# Fitting a minibinder to a RimJ/RimL acetyltransferase

The surface this binder covers is a patch of helices and neighbouring loops on a RimJ/RimL-family protein N-acetyltransferase from Actinomycetes. The binder is a helical miniprotein of 81 residues. All structures and binding effects here are computed predictions, not laboratory measurements.

Target sequence: MTLADIWPVRRLRVTTSALELAVPGEDELAELAIRAAAGIYDPQSRFLARSPVAGWESGPSPQAERSFLRYYWASLADWRPSRWNLVMAVKVDGACVGVQEIGAQDFGITGTVSTGSWIARRFQGRGHGKEMRAAILHLAFAGLGADRADSAAWSTNAPSLGVSWSLGYRSNGTTIRAFDGARQEQINLVLDRERWESHRDDIAIHGLGDEVLELMDVKRAASR

Starting binder: SRAAARARVRSLATALRRAAEAMDAGDDDDGEAMREVRSDVVDFLSSYLESRGNEDASEFVSSLSDEDLIWVFFELEGDLT

A model of the two together, with the target as the first chain:
């Protein structure tokens, strides 16, 4: 009996013609930690990362890398069907370029997922952000049967907002947050199933069996 | 035609990429290269986002800095073709 037999979420993958979302193995997890620490933000660049990983603390190497790993391991340790957060590596041509997350609280009741993501700075501006979010929305709506997907972006994060608008999200108010010692305005975003237009034939879900669905609190009720 | 639309978007992407490179090299001190392409890029992005149901697309896109406009364009380029 393997680790993936015990924890079948590890087999979950979403593929498109351009990229793959997959639960990272150990080498990929290290690669993501290094990229998160080195490449999300660069004040000398005219392209800025504006969606840092939640709970991640910056600092000198390897402090930031360890913070990313603690965040990742906490997502596994805290997993319950009633509240879960799936952290997936985004892979393009074998390279880990970023993270795509999807989570829920009481999904069997709410039918609602939340998503978050980041791309390492050197891979930004190449369409990967939209592609990986289209892939995770396919998992949410086609795979899990969600009614609603929530997201958010800083009001200054034009690339993330542009992608959200292109995928059919609408604004759902704002929240004022403290982030990195400063006041930030968060735009809240919602995509209802009825407006989901990123349904594509080239997106495929692998490893979404009954045990995984139970671990995500997915009810096998009539199609929504 | 679909081929003509893709050729137009590729032409805009080429011009926008050249403007971005000139800005990075300091060769576009008064912003002339970006001004020459900005209007067409704003028109394409606004039309695209409006087709996706965003009623505020023109206001959003027209308010972007040159740097953010470039970033948004290339994040969405595959959809524009």
């Amino acid at each position: 009996m393997t680790l993936a037999d015990i924890w079948p979420v590890r087999r979950l993958r979403v593929t498109t013609s351009a990229l793959e979302l997959a639960v990272p193995g150990e080498d990929e997890l290290a690669e993501l930690a290094i990229r998160a620490a080195a490449g999300i933000y660069d004040p000398q660049s005219r392209f800025l990362a504006r969606s840092p990983v939640a709970g991640w603390e910056s600092g000198p190497s390897p402090q930031a890398e360890r913070s990313f790993l603690r965040y990742y391991w906490a997502s596994l340790a805290d997993w319950r069907p009633s509240r879960w957060n799936l952290v997936m590596a985004v892979k393009v041509d074998g390279a880990c370029v970023g993270v795509q997350e999807i989570g829920a609280q009481d999904f069997g009741i709410t039918g609602t997922v939340s998503t978050g993501s980041w791309i390492a700075r050197r891979f930004q501006g190449r369409g990967h952000g939209k592609e990986m979010r289209a892939a995770i929305l396919h998992l949410a709506f086609a795979g899990l049967g969600a009614d609603r997907a929530d997201s958010a972006a800083w009001s200054t994060n034009a690339p993330s907002l542009g992608v959200s608008w292109s995928l059919g999200y609408r604004s759902n108010g704002t929240t004022i947050r403290a982030f990195d010692g400063a006041r930030q305005e968060q735009i809240n975003l919602v995509l209802d199933r009825e407006r989901w237009e990123s349904h594509r034939d080239d997106i495929a879900i692998h490893g979404l069996g009954d045990e995984v669905l139970e671990l995500m609190d997915v009810k096998r009720a009539a199609s929504r | 035609s679909r081929a003509a639309a893709r050729a137009r978007v590729r032409s805009l992407a080429t011009a926008l990429r050249r403007a971005a490179e000139a800005m990075d090299a300091g060769d576009d001190d008064d912003g002339e290269a970006m001004r020459e392409v900005r209007s067409d890029v704003v028109d394409f992005l606004s039309s695209y986002l409006e087709s996706r149901g965003n009623e505020d697309a023109s206001e959003f896109v027209s308010s972007l800095s040159d740097e953010d406009l470039i970033w948004v364009f290339f994040e969405l380029e595959g959809d524009l073709t």

Each round makes substitutions in the binder, working from the best design so far, and is judged against that design.

## Round 1

Q: The binder's E75, in helix 5, hydrogen-bonds to the target backbone at G125 and G127. What is the expected outcome of E75Q?

A: Probably greatly diminished binding, with no reliable binding position found. Glutamine is similar in size but neutral, which suggests that this loop's backbone NH groups favor a negative charge.

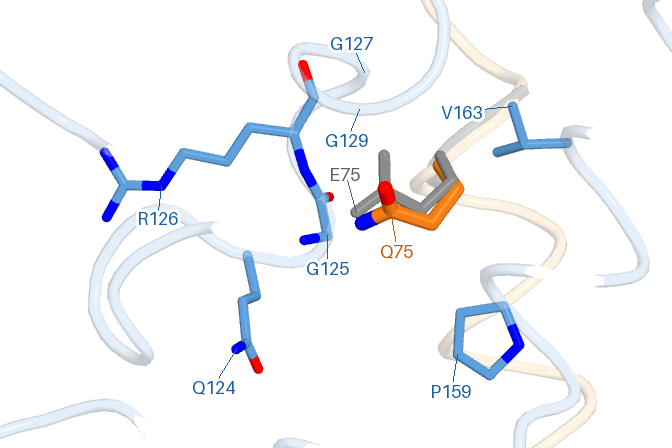
E75Q overlaid on the earlier pose near G125 and G127, with the old side chain gray, the new one orange and target residues blue. The close-ups each come from a single predicted structure, whose polar contacts are dashed; only those that persist from model to model count as bonds in the text.

## Round 2

Q: In helix 5, F74 grazes target G125, R126 and G127, while L80 makes no lasting contact. Do F74L and L80A together reduce affinity?

A: No, predicted affinity increases, and both are kept. L74 and the binder's W71 settle against G125, although hydrogen bonds from E75 to G127 and from binder R52 to target R195 disappear. Leucine may fit the loop more easily, but neither substitution is tested alone.

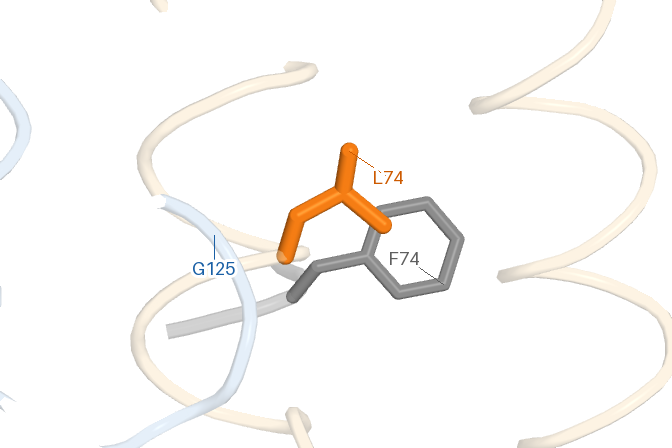
F74L beside target G125.

## Round 3

Q: F60, in helix 4, rests on target L161, G162 and W165; the terminal T81 has no regular partner. What's the predicted effect of F60L with T81H?

A: Negative. The drop is large, and the binder cannot be placed with confidence. Leucine may be too small to cover the space over G162, though T81H could contribute.

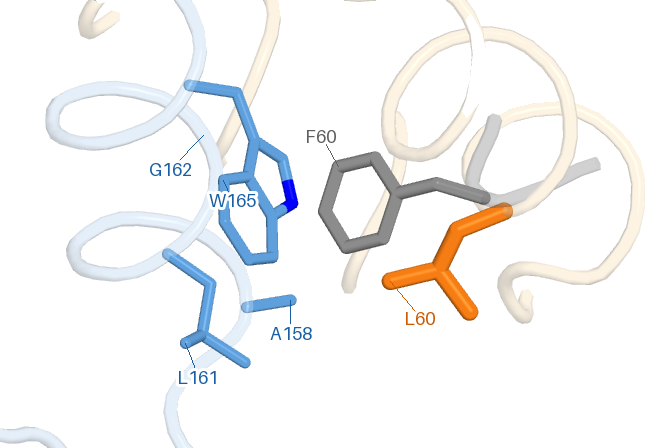
F60L overlaid on the earlier pose, near target L161, G162 and W165.

## Round 4

Q: V72, in helix 5, sits against target A158 and P159. Should V72A be considered a downgrade?

A: Yes, a severe predicted downgrade, with no convincing complex. Alanine probably falls short of these small nonpolar residues, leaving a gap.

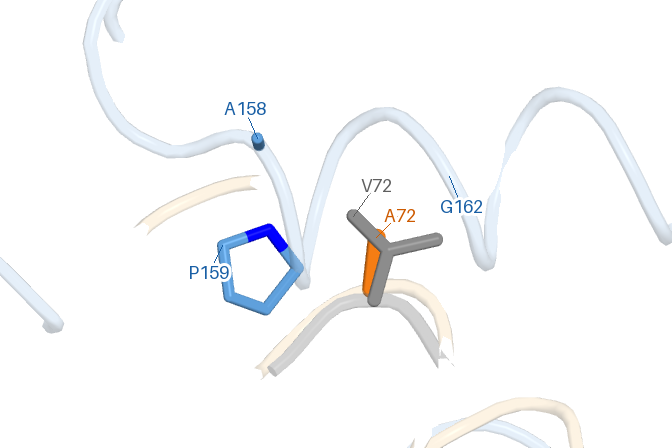
V72A near target A158, P159 and G162.

## Round 5

Q: R17, in helix 1, hydrogen-bonds to the backbone of target G125, and the loop residue G53 brushes target R195. Would a variant with R17L and G53Y bind less well?

A: Yes, it is expected to bind far less well, and its placement is uncertain. Leucine cannot make arginine's hydrogen bond, and tyrosine may strain the binder's loop; either could be responsible.

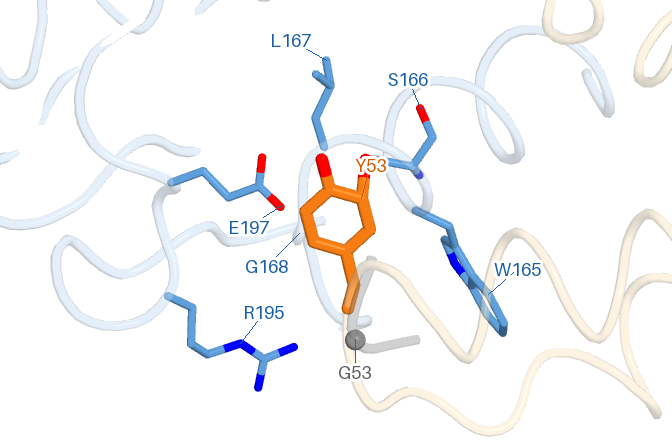
G53Y near target W165, R195 and E197.

## Round 6

Q: E75 lies against target G125 and hydrogen-bonds to its backbone. In what direction, if any, would E75N move binding?

A: Sharply downward in the prediction, with no dependable arrangement. Asparagine is both neutral and shorter, so it likely loses reach as well as charge.

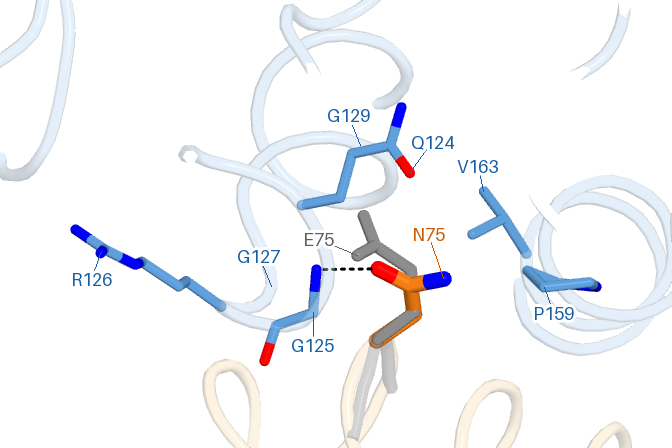
E75N near target G125, G127 and V163.

## Round 7

Q: R52, in helix 3, touches target S166, and L76, in helix 5, covers target G162 and V163. What is the expected outcome of R52H with L76Y?

A: Probably much weaker binding; no trustworthy complex emerges. Tyrosine may be too bulky so close to the target helix, but its effect cannot be separated from histidine's.

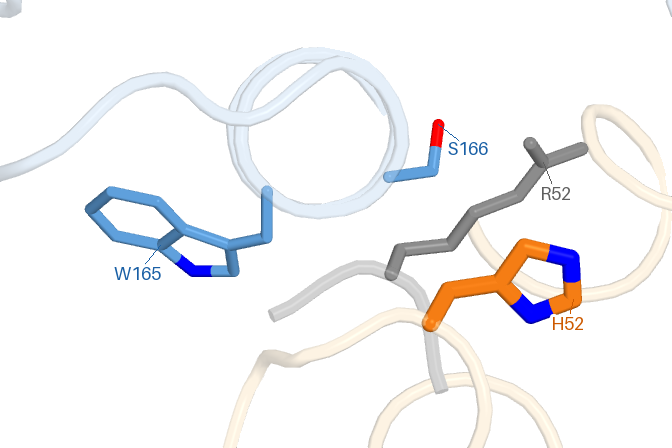
R52H overlaid on the earlier pose, beside target W165 and S166.

## Round 8

Q: F44, in helix 3, has no consistent target contact, while F60 lies on L161, G162 and W165. Do F44R and F60W reduce affinity?

A: No, modelled affinity rises, and both carry forward. R44 likewise has no steady partner, while W60 also reaches target A158. E75 gains contact with G127 and hydrogen bonds to the target backbone at H128 and K130, though binder N54 eases off W165. The larger ring plausibly covers the helix better, but F44R may help indirectly.

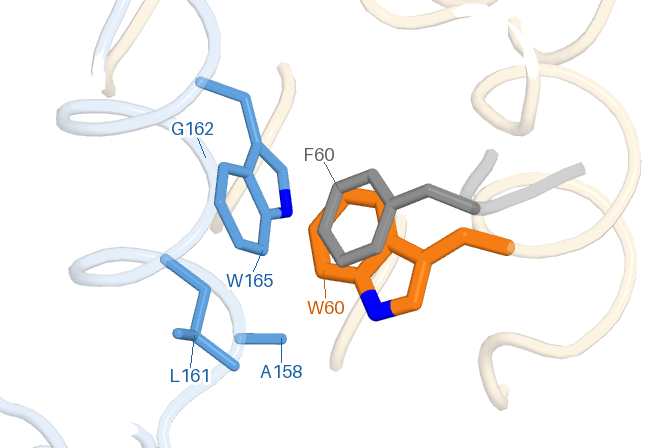
F60W beside target A158, L161, G162 and W165.

## Round 9

Q: The binder's loop residue N54 skims target W165, and L76 contacts G162, V163 and S166. What's the predicted effect of N54D with L76Y?

A: Strongly negative, leaving the binding position unresolved. Both variants containing L76Y fare badly, which points to crowding by tyrosine without isolating it.

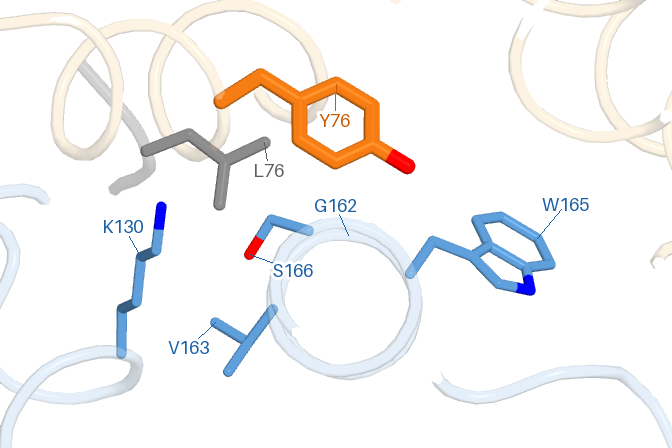
L76Y near target K130, G162, V163 and S166.

## Round 10

Q: L76 nestles against target G162, V163 and S166. Is L76P a downgrade from the best design so far?

A: Yes, a large computed downgrade, without a credible docked structure. Proline lacks the backbone NH a helix needs and probably distorts helix 5 beside E75, besides removing leucine's packing.

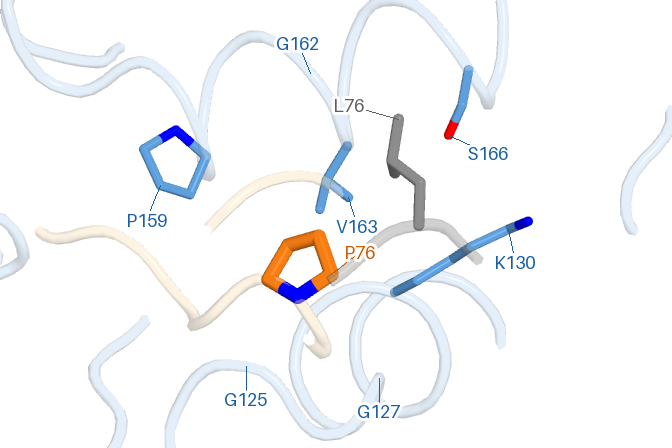
L76P overlaid on the earlier pose, near target G162, V163 and S166.

## Round 11

Q: W71, in helix 5, spreads across target F47, R121, Q124 and G125. Would the W71R variant bind less well?

A: Yes, less well, according to the prediction. R71 touches only target P159, and salt bridges vanish from binder D24 to R121 and from binder E67 and D68 to target R46. A flexible positive side chain probably replaces the broad ring poorly, especially near target arginines.

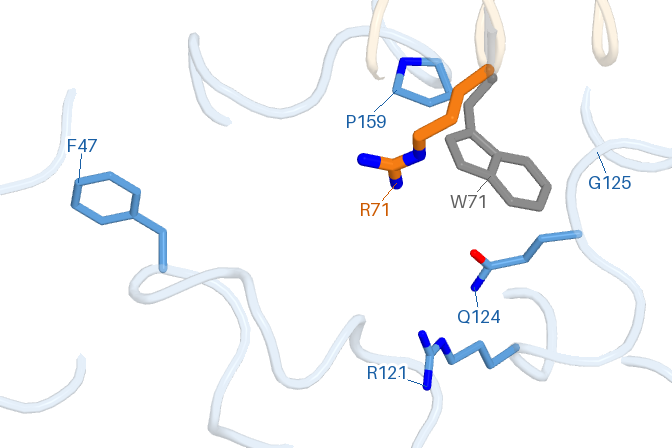
W71R among target F47, R121, Q124 and P159.

## Round 12

Q: E75 now hydrogen-bonds to the target backbone at G125, H128, G129 and K130, and touches G127 and V163. In what direction, if any, would E75Q move binding here?

A: Downward, as modelled. Q75 retains only V163; the D24–R121 and D68–R46 salt bridges go, as does V72's contact with P159. The NH groups exposed at the start of a helix often cradle an anion, which likely explains the preference for glutamate.

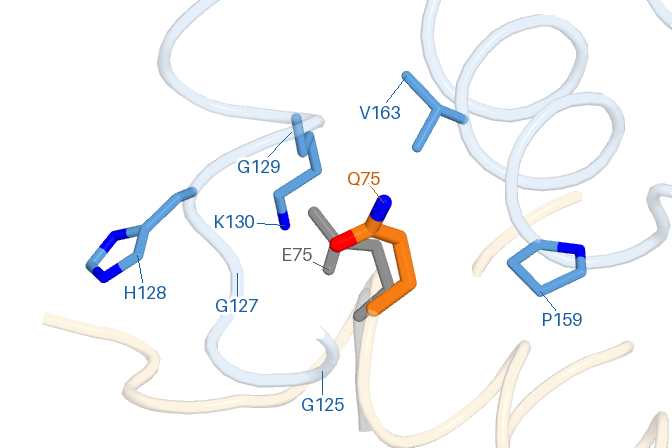
E75Q beside target G125, H128, G129, K130 and V163.

## Round 13

Q: N54 only just reaches W165, while D68, in helix 5, pairs with target R46 and touches A158. What is the expected outcome of N54Y with D68F?

A: Probably diminished binding. Y54 meets W165, F68 contacts F47, A158 and P159, and W71 trades G125 for P159. However, the salt bridges from D24, E67 and D68 are lost, and the added packing apparently does not compensate.

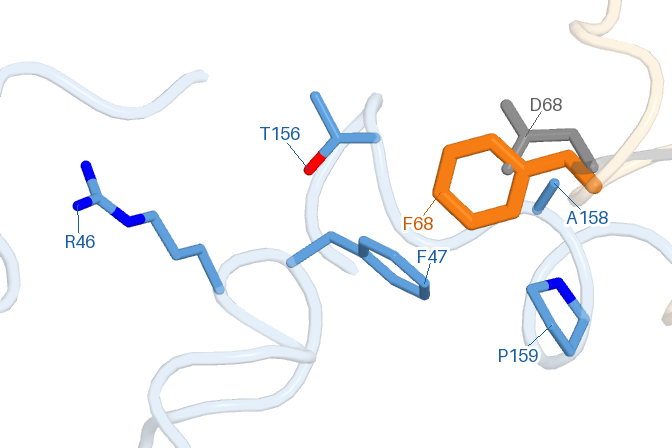
D68F near target R46, F47, A158 and P159.

## Round 14

Q: R52 rests on S166, hydrogen-bonds to its backbone and forms a salt bridge with target E197; D68 engages R46 and A158. Do R52S and D68Y reduce affinity?

A: Yes, computed affinity decreases. S52 holds S166 but not E197. Y68 hydrogen-bonds to the backbone of target T156 and touches A158 and P159, while N54 gains W165. W71 again swaps G125 for P159, and D24, E67 and D68 lose their salt bridges. Lost charge pairing is a plausible common cause with round 13.

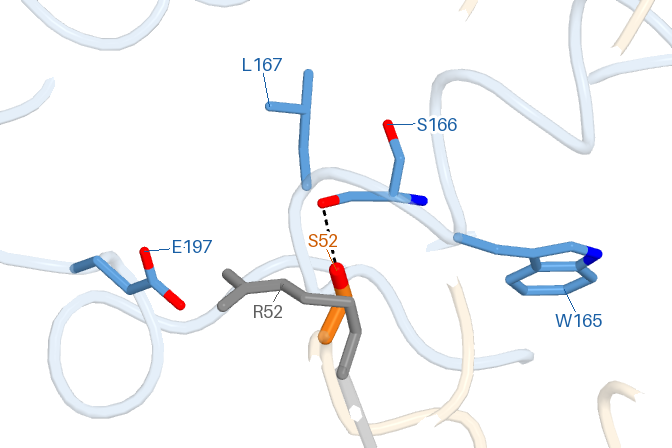
R52S near target S166 and E197.

## Round 15

Q: V72 contacts target A158 and P159, and L74 leans on G125. What's the predicted effect of V72F with L74H?

A: Negative. The loss is large, and no clear binding mode appears. Phenylalanine may overfill the space that alanine seemed to underfill, although the more polar histidine could also matter.

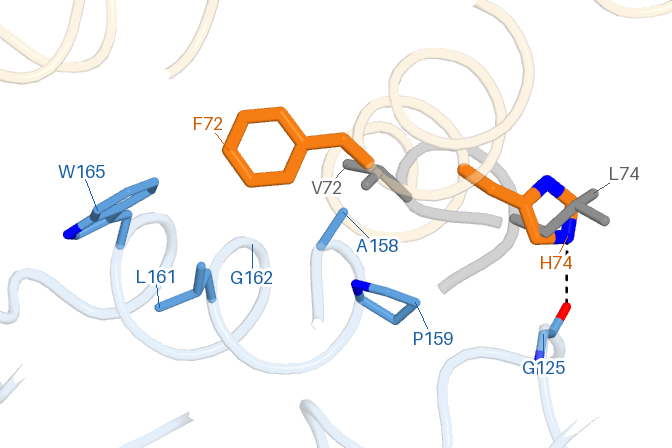
V72F and L74H near target G125, A158 and P159.

## Round 16

Q: D30, in helix 2, makes no sustained contact with the target. Should D30A be considered a downgrade?

A: No, it is a predicted upgrade and is kept. A30 has no steady contact either, so the interface does not explain the gain. Alanine may simply stabilize the helix.

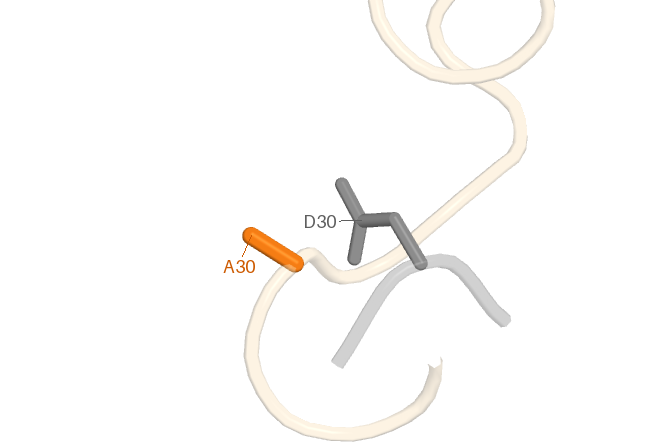
D30A with the old binder overlaid on the new pose and no target residue close enough to draw.

## What this target wants

The best design overall comes from round 16. It carries D30A, F44R, F60W, F74L and L80A, and is predicted to bind far better than the start.

Final binder: SRAAARARVRSLATALRRAAEAMDAGDDDAGEAMREVRSDVVDRLSSYLESRGNEDASEWVSSLSDEDLIWVFLELEGDAT

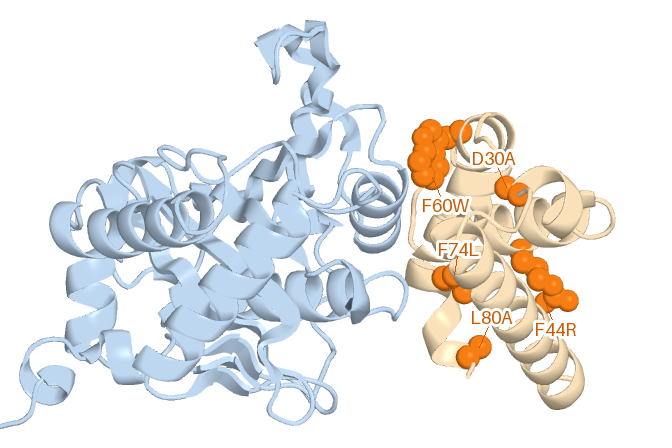
The final complex, with the target pale blue, the binder pale orange and side chains that differ from the start as orange spheres.

The predictions favor glutamate at binder position 75, facing the target backbone from G125 to K130. Around it they favor closely fitted nonpolar side chains: V72 on A158 and P159, L76 on G162, V163 and S166, and tryptophan at 71 by G125. A large aromatic at 60 over the target helix and leucine at 74 also appear suitable, though the evidence comes from paired substitutions.

Toward the edges, the favored design pairs binder D24 with target R121, E67 and D68 with R46, and R52 with E197. Binder R17 and Y48 add hydrogen bonds to G125 and K130, respectively.

The predictions argue against neutral amides at 75, alanine at 72, proline at 76 and arginine at 71. Less directly, they discourage aromatic rings at 68, 72 and 76, where extra bulk may crowd the fit or cost salt bridges.